Target, a DUF7587 domain-containing protein from Phytophthora: MPSTTAKIVAQYECDQIPSKLYRVRYSGNQSLKSRCRPAFTVSNDFKTAVEQHLTWCSCEPTPFVSLFGDQNHAMNWAHHLLEHGYHDVVLLEIDSSRLGPLFRVRDLVTNHKVQTTLPEYMYQDEYLVLRKIPRRSIINKISVELEK

Starting binder, a 76-residue minibinder: MLTPEQKELAELATEHLELGIEVDSESVAEYLFEVADAYGESPAKAKKPLSHLSPEQIAEKREMARKAIREAKASQ

Structure prediction before any mutation:
Amino acid sequence: MPSTTAKIVAQYECDQIPSKLYRVRYSGNQSLKSRCRPAFTVSNDFKTAVEQHLTWCSCEPTPFVSLFGDQNHAMNWAHHLLEHGYHDVVLLEIDSSRLGPLFRVRDLVTNHKVQTTLPEYMYQDEYLVLRKIPRRSIINKISVELEK
Amino acid sequence: MLTPEQKELAELATEHLELGIEVDSESVAEYLFEVADAYGESPAKAKKPLSHLSPEQIAEKREMARKAIREAKASQ
């Protein structure tokens, strides 16, 4: 029997998943795991957790890890980090078929009444994976450096 | 040209980043950087992260940033 959390998660999983997703690791954030475990009793708990994740300046842990759907967006973010003096910047290419439950933020906002004050261009290609990006899902690592 | 309220938001975003306050969402982290950078960019680039926000939303974001900064400093 699936758990209550698993039943709730299934309601929100996206149907159309890119085969590849992207994550940027850098000196300020090396984590591939969420800071807390998923624990949903009712569907509104899921919605609240997503809204918290997308909340300006919130430091509250959520059970999600963010991924980019667009490699160019991830690369631009990586370069922006370098310009701000971060180091150890690596673009990870992720096999989405090896991930746990995935959600597309834009679908959650448009179809599931999730609210955010982030501009759409920030989240239009954002995906959330529940709990973690497993190391076995990493199919490529690209070290990103400033151009000379 | 940024309003004084928009400039304060950019300054608060800068302070948030300098304090290293943890942010789970890459979209929120990226937006913090864009807002922080608005102070010092060309007018078109400076307005991109802020032009969608009402005066009420600017005020709300400033208060949320102030709260996060206060809490981070209190835990030091």

The target's site combines an aromatic-rich patch (F68, H73, W77, H80, H84, Y86), a loop running from T55 to T62, and a stretch from T117 to E126, with R23 and R35 supplying positive charge. The binder lays its second helix and the preceding loop across this surface, flanked by helices 1 and 3. All structures and binding outcomes here are computational predictions, not experimental measurements. Each mutant carries replacements in the binder and is compared with the incumbent, the best design computed so far.

## Mutant 1

Problem. What do H16F in helix 1 and E34Q in helix 2 do together?

Solution. The pair is expected to enhance affinity. Like the histidine, F16 rests on target C57, a plausible home for a nonpolar ring. Neutral Q34 trades a hydrogen bond and packing with target Y121 for contact with M122, and binder S25 gains a hydrogen bond to target E126. The credit cannot be divided, and both replacements enter the incumbent.

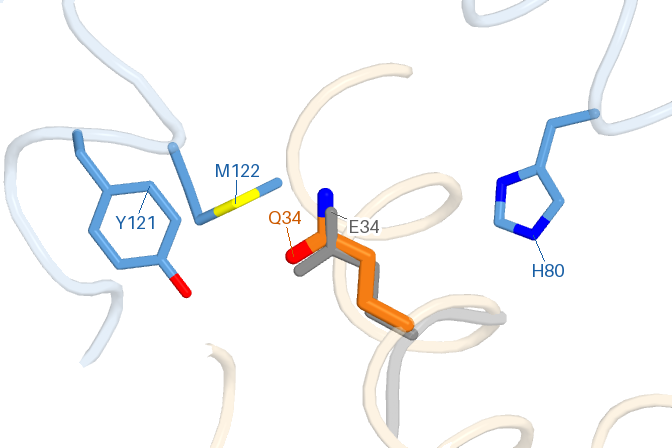
E34Q near target H80, Y121 and M122, with the old side chain gray, the new one orange and target residues blue. In every panel, a dashed line is a polar contact in that particular model; the discussion ignores those that don't recur across predictions.

## Mutant 2

Problem. How does S27A, early in helix 2, fare?

Solution. It is predicted to be tolerated, with no real gain. The serine hydrogen-bonds to target E126 and the M122 backbone, whereas alanine simply lies against M122. The hydroxyl appears dispensable, and the incumbent stays.

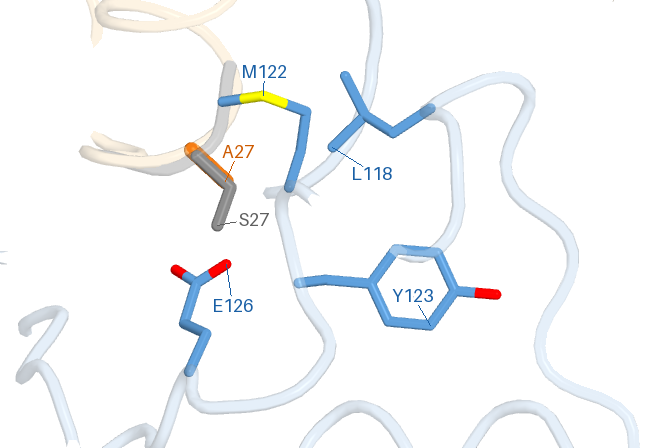
S27A with target M122, Y123 and E126.

## Mutant 3

Problem. What follows from combining F16L, E26N, A29M and K61R?

Solution. The calculation strongly disfavors the set. L16 shifts from target C57 to W56, N26 gives up a salt bridge to target R23, and M29 stays on target W77. In helix 3, R61 still reaches target T117 but loses the lysine's packing and backbone hydrogen bond with W56. Any of these could contribute.

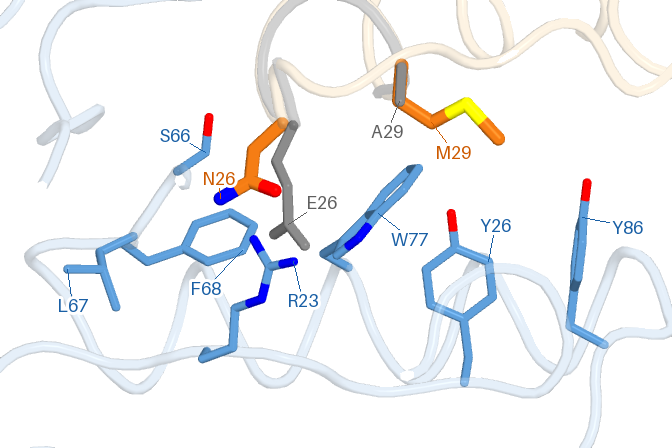
E26N and A29M with target R23, S66, F68 and W77.

## Mutant 4

Problem. What is the effect of I21E in the loop with S27K, Y31F and F33Y in helix 2?

Solution. These are predicted to be severely damaging, and no reliable complex emerges. In the incumbent, I21 touches target C59, S27 sits against Y123, Y31 lies among W56, L118, P119 and M122, and F33 covers the aromatic patch. New charges at the close-fitting positions 21 and 27 are plausible culprits, but neither is isolated.

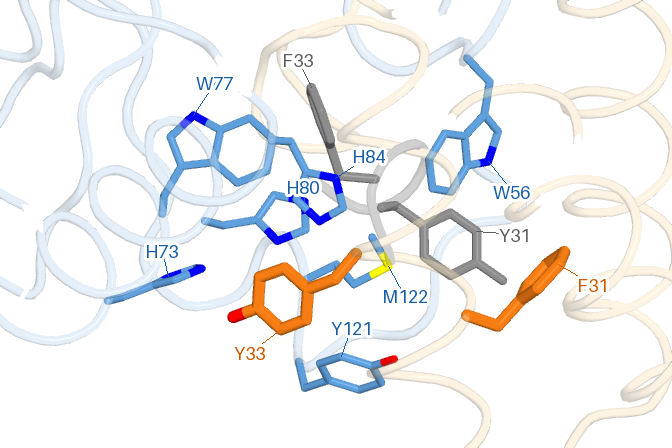
F33Y and Y31F with target W56, W77, H84 and M122.

## Mutant 5

Problem. Does pairing D24Q in the loop with A68L in helix 3 help or hurt?

Solution. It is expected to reduce affinity. Q24 loses the aspartate's salt bridge to target R35, though it reaches H53, E60 and P61. L68 settles on target C57 and C59, where alanine only grazes C57. Meanwhile binder V28 and Y31 lose target L118 and P119, so the added bulk may unseat helix 2.

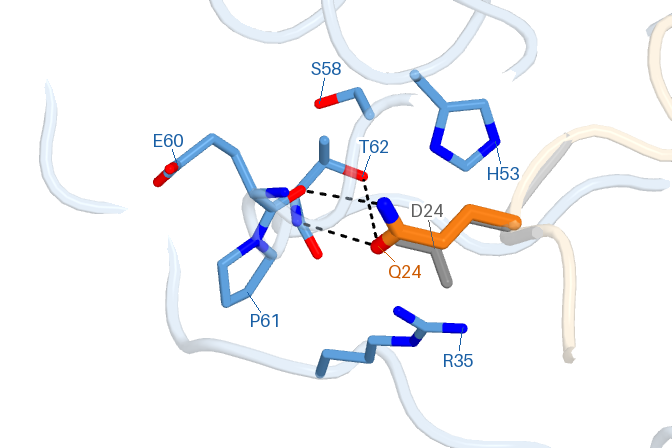
D24Q with target R35, H53, P61 and T62.

## Mutant 6

Problem. What happens with E22R, D24P, E30Y and F33M?

Solution. A large loss of affinity is predicted. Binder E22 and D24 both form salt bridges with target R35, and both are removed, with a like charge introduced at 22. Y30 spreads over the aromatic patch but drops the hydrogen bond to target H73, while M33 no longer reaches target L81 or Y86. Poorer charge matching may be part of the cost.

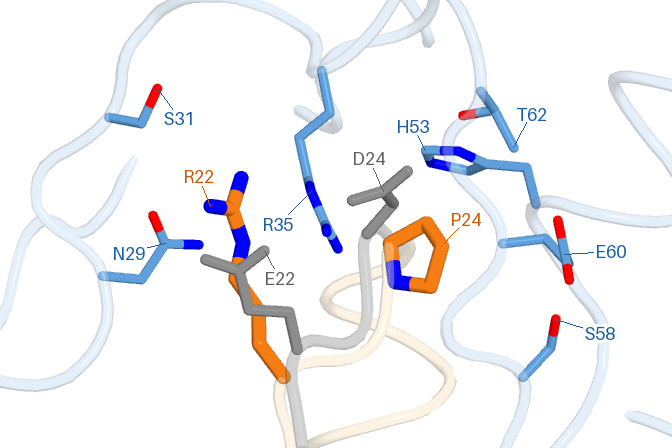
D24P and E22R with target N29, R35, H53 and T62.

## Mutant 7

Problem. How does helix 2 take E26L, E30D, L32F and D37E?

Solution. The combination is predicted to be highly damaging. L26 exchanges the salt bridge to target R23 for wider packing, and F32 adds target C57 to its W56 contact. The shorter D30 keeps its bond to target H73 but leaves W77 and M122. E37 loses hydrogen bonds to target H80 and H84 and approaches E83, which probably repels it.

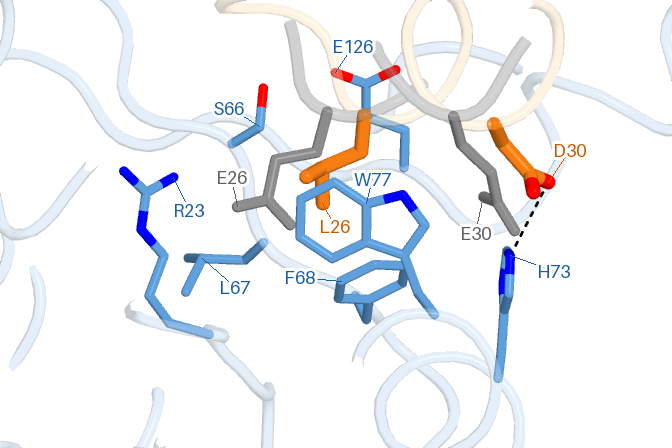
E26L and E30D with target R23, F68, H73 and W77.

## Mutant 8

Problem. What does A65L in helix 3 do alone?

Solution. The calculation disfavors it. Leucine presses on target W56 and C57, which alanine scarcely reaches, but binder E22 loses target R35 and binder D24 loses its bond to the T62 backbone. Filling this space seems to shift the binder at the loop's expense.

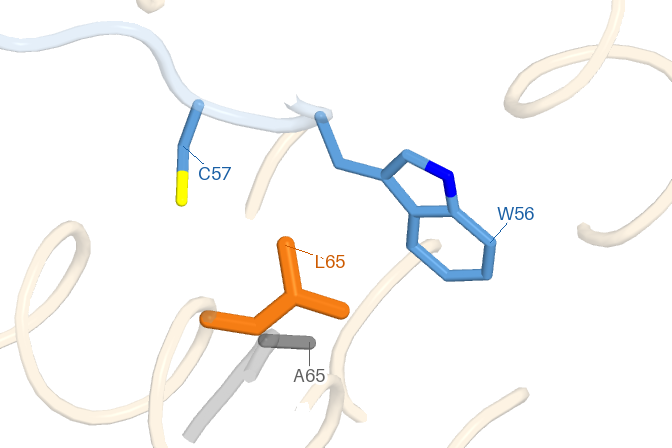
A65L with target W56 and C57.

## Mutant 9

Problem. What is the result of E30P, within helix 2?

Solution. It is expected to reduce affinity sharply, and the model finds no dependable binding arrangement. The glutamate hydrogen-bonds to target H73 and lies on W77 and M122. Proline cannot supply that bond and, lacking a backbone NH, probably distorts the helix.

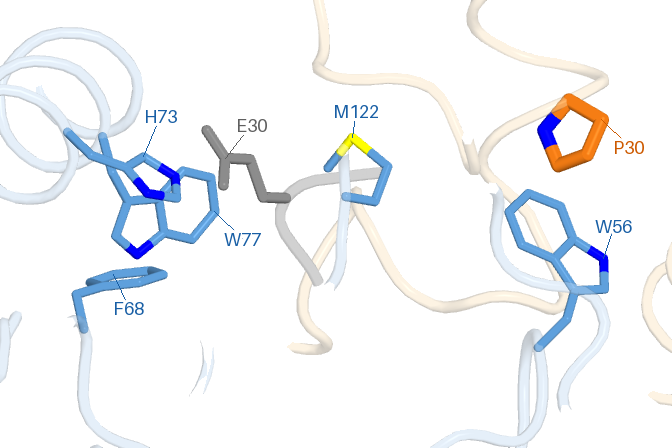
E30P overlaid on the incumbent's pose, with target H73, W77 and M122.

## Mutant 10

Problem. How do A29D in helix 2 and E60K in helix 3 fare?

Solution. They are heavily disfavored by the calculation, which cannot place the binder with confidence. Binder E60 has no consistent partner, while A29 faces target W77. Burying a carboxylate against that ring is the likelier cause, although it is not tested alone.

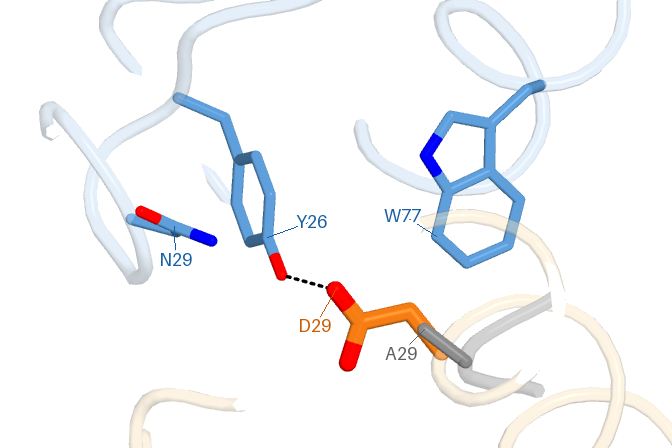
A29D with target Y26, N29 and W77.

## Mutant 11

Problem. What comes of D24S, E26L, A29V and E60Q?

Solution. The set is predicted to be tolerated, leaving the incumbent in place. Salt bridges to target R23 and R35 disappear, but L26 nestles among target S66, L67, F68, W77 and E126. S24 touches target H53, V29 stays on W77, and Q60 has no lasting contact. Packing may offset the lost charge pairs, and E26L alone is unlikely to explain mutant 7.

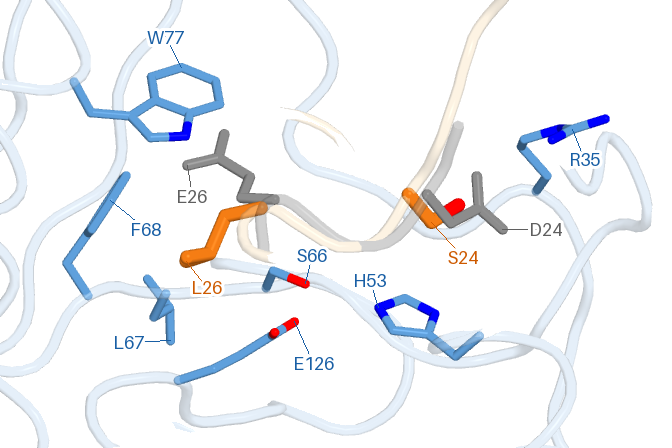
E26L and D24S with target R35, H53, F68 and W77.

## Mutant 12

Problem. What does E26N do by itself?

Solution. It is predicted to be advantageous and joins the incumbent. Asparagine gives up the salt bridge to target R23 but retains S66 and F68, and the backbones of binder residues 26 and 27 now hydrogen-bond to target E126. Removing a negative charge near E126 may allow this, as leucine gains such bonds too. Mutant 3 presumably suffers from its other replacements or their combination.

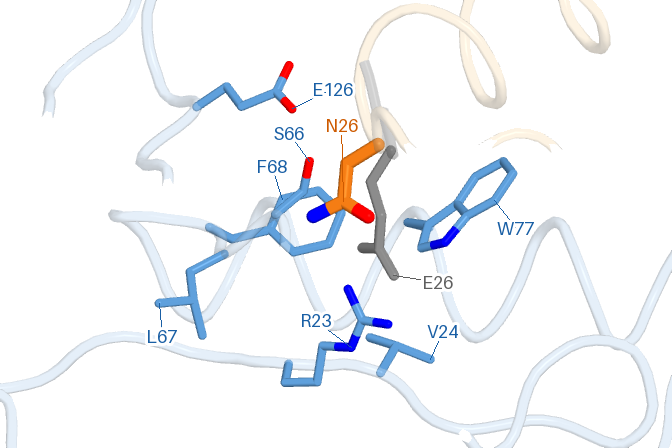
E26N with target R23, S66, F68 and E126.

## Mutant 13

Problem. What is the effect of L9V in helix 1?

Solution. Affinity is expected to fall steeply. Valine still touches target W56, and the only contact lost is the backbone bond from binder S27 to target E126. That hardly explains so large an effect. A shorter, β-branched residue may support the helix bundle less well.

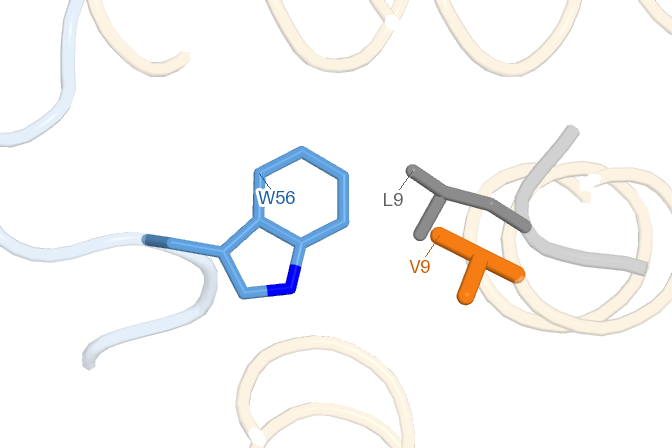
L9V with target W56.

## Mutant 14

Problem. How does S25R, just before helix 2, fare?

Solution. The calculation strongly disfavors it and yields no trustworthy complex. Serine fits against target H53 and hydrogen-bonds to E126. Arginine could in principle pair with that glutamate, but there is probably too little room.

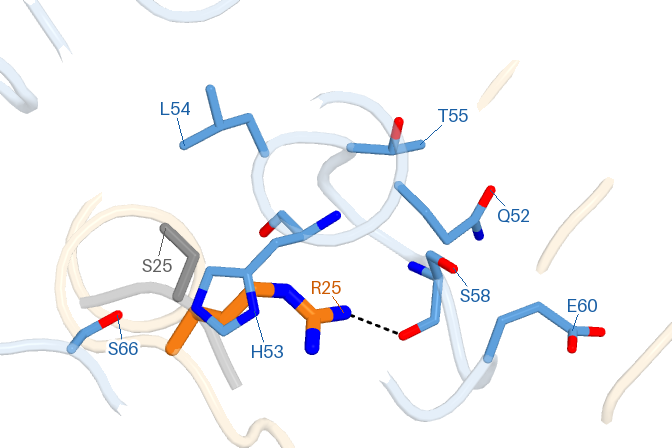
S25R with target H53, L54, T55 and S66.

## Mutant 15

Problem. What follows from E22P, S27A, A29M and A72Y together?

Solution. They are expected to enhance affinity, and all are carried forward. P22 keeps the glutamate's contact with target R35 and adds C59, perhaps stiffening the loop. A27 loses the serine's side-chain bonds but retains target M122, Y123 and the backbone bond to E126. M29 offers target W77 a longer nonpolar partner, while Y72 in helix 3 has no steady contact. No single replacement can claim the gain.

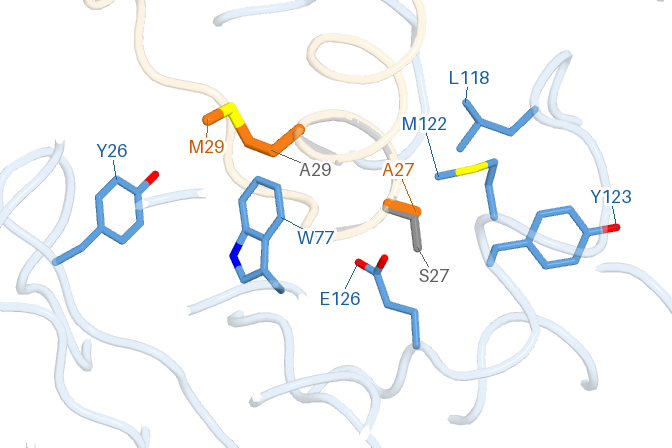
S27A and A29M with target W77, M122, Y123 and E126.

## Mutant 16

Problem. What happens when Q6E accompanies the reversions P22E, N26E and M29A?

Solution. This is predicted to be damaging. Salt bridges to target R35 and R23 return, but position 22 leaves target C59, and binder A27 loses Y123 and its backbone bond to E126. A29 still meets target W77, and E6 stays clear of the interface. As in mutant 12, close backbone pairing seems worth more than the charge pairs.

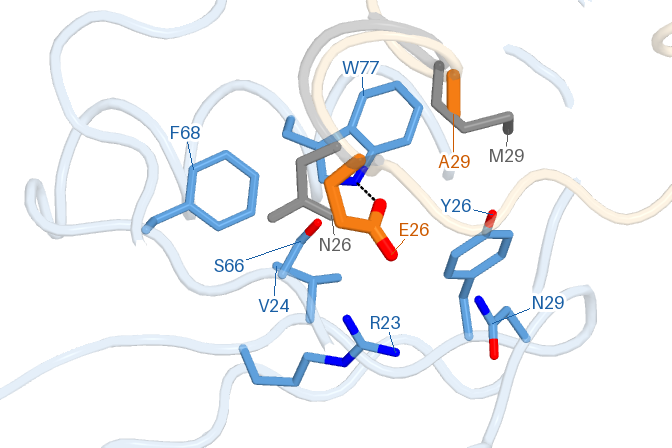
N26E and M29A with target R23, S66, F68 and W77.

## Mutant 17

Problem. What does F33Y do alone?

Solution. It is predicted to be tolerated without improving on the incumbent. Tyrosine keeps target W77, H84 and Y86, swaps L81 for H80, and hydrogen-bonds to Y86. Either ring appears to suit the patch, which points to other causes for mutant 4.

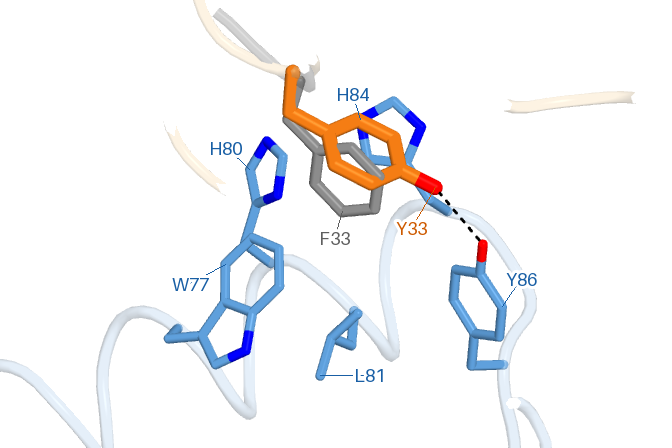
F33Y with target W77, H80, L81, H84 and Y86.

## What the predictions favor

The best design is mutant 15, which carries H16F, E22P, E26N, S27A, A29M, E34Q and A72Y. It is predicted to bind far better than the start, with a confidently modelled interface.

Final sequence: MLTPEQKELAELATEFLELGIPVDSNAVMEYLFQVADAYGESPAKAKKPLSHLSPEQIAEKREMARKAIREYKASQ

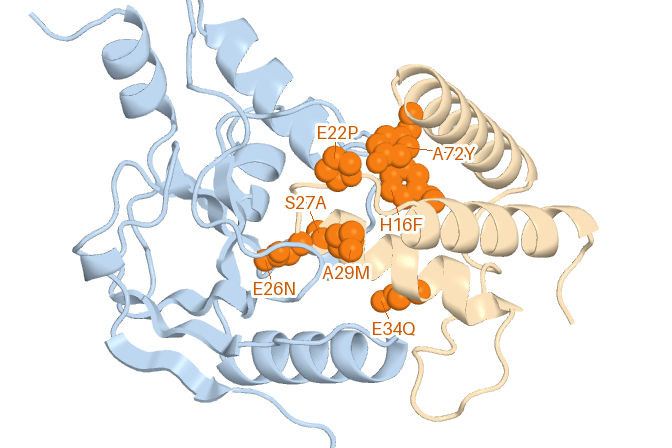
The final complex, with the target pale blue, the binder pale orange and side chains that differ from the start as orange spheres.

Helix 2 and the loop before it carry the interface. The predictions favor a small residue at binder position 25, neutral asparagine at 26, and alanine or serine at 27, with the backbone close to target E126. Target W77 and its neighbors suit a nonpolar residue at binder position 29, glutamate at 30, and phenylalanine or tyrosine at 33. Binder L9, Y31, L32, V35, K61 and M64 enclose target W56, while F16 and P22 cover C57 and C59. The best design also keeps D24 paired with target R35 and D37 bonded to target H84.

The calculations argue against arginine at binder position 25, proline at 30, valine at 9 and leucine at 65. Less certainly, they warn against charge at 27 or 29, glutamate at 37 and bulk at 68. An extra contact or salt bridge is not favored when it disturbs the fit of the loop and helix 2.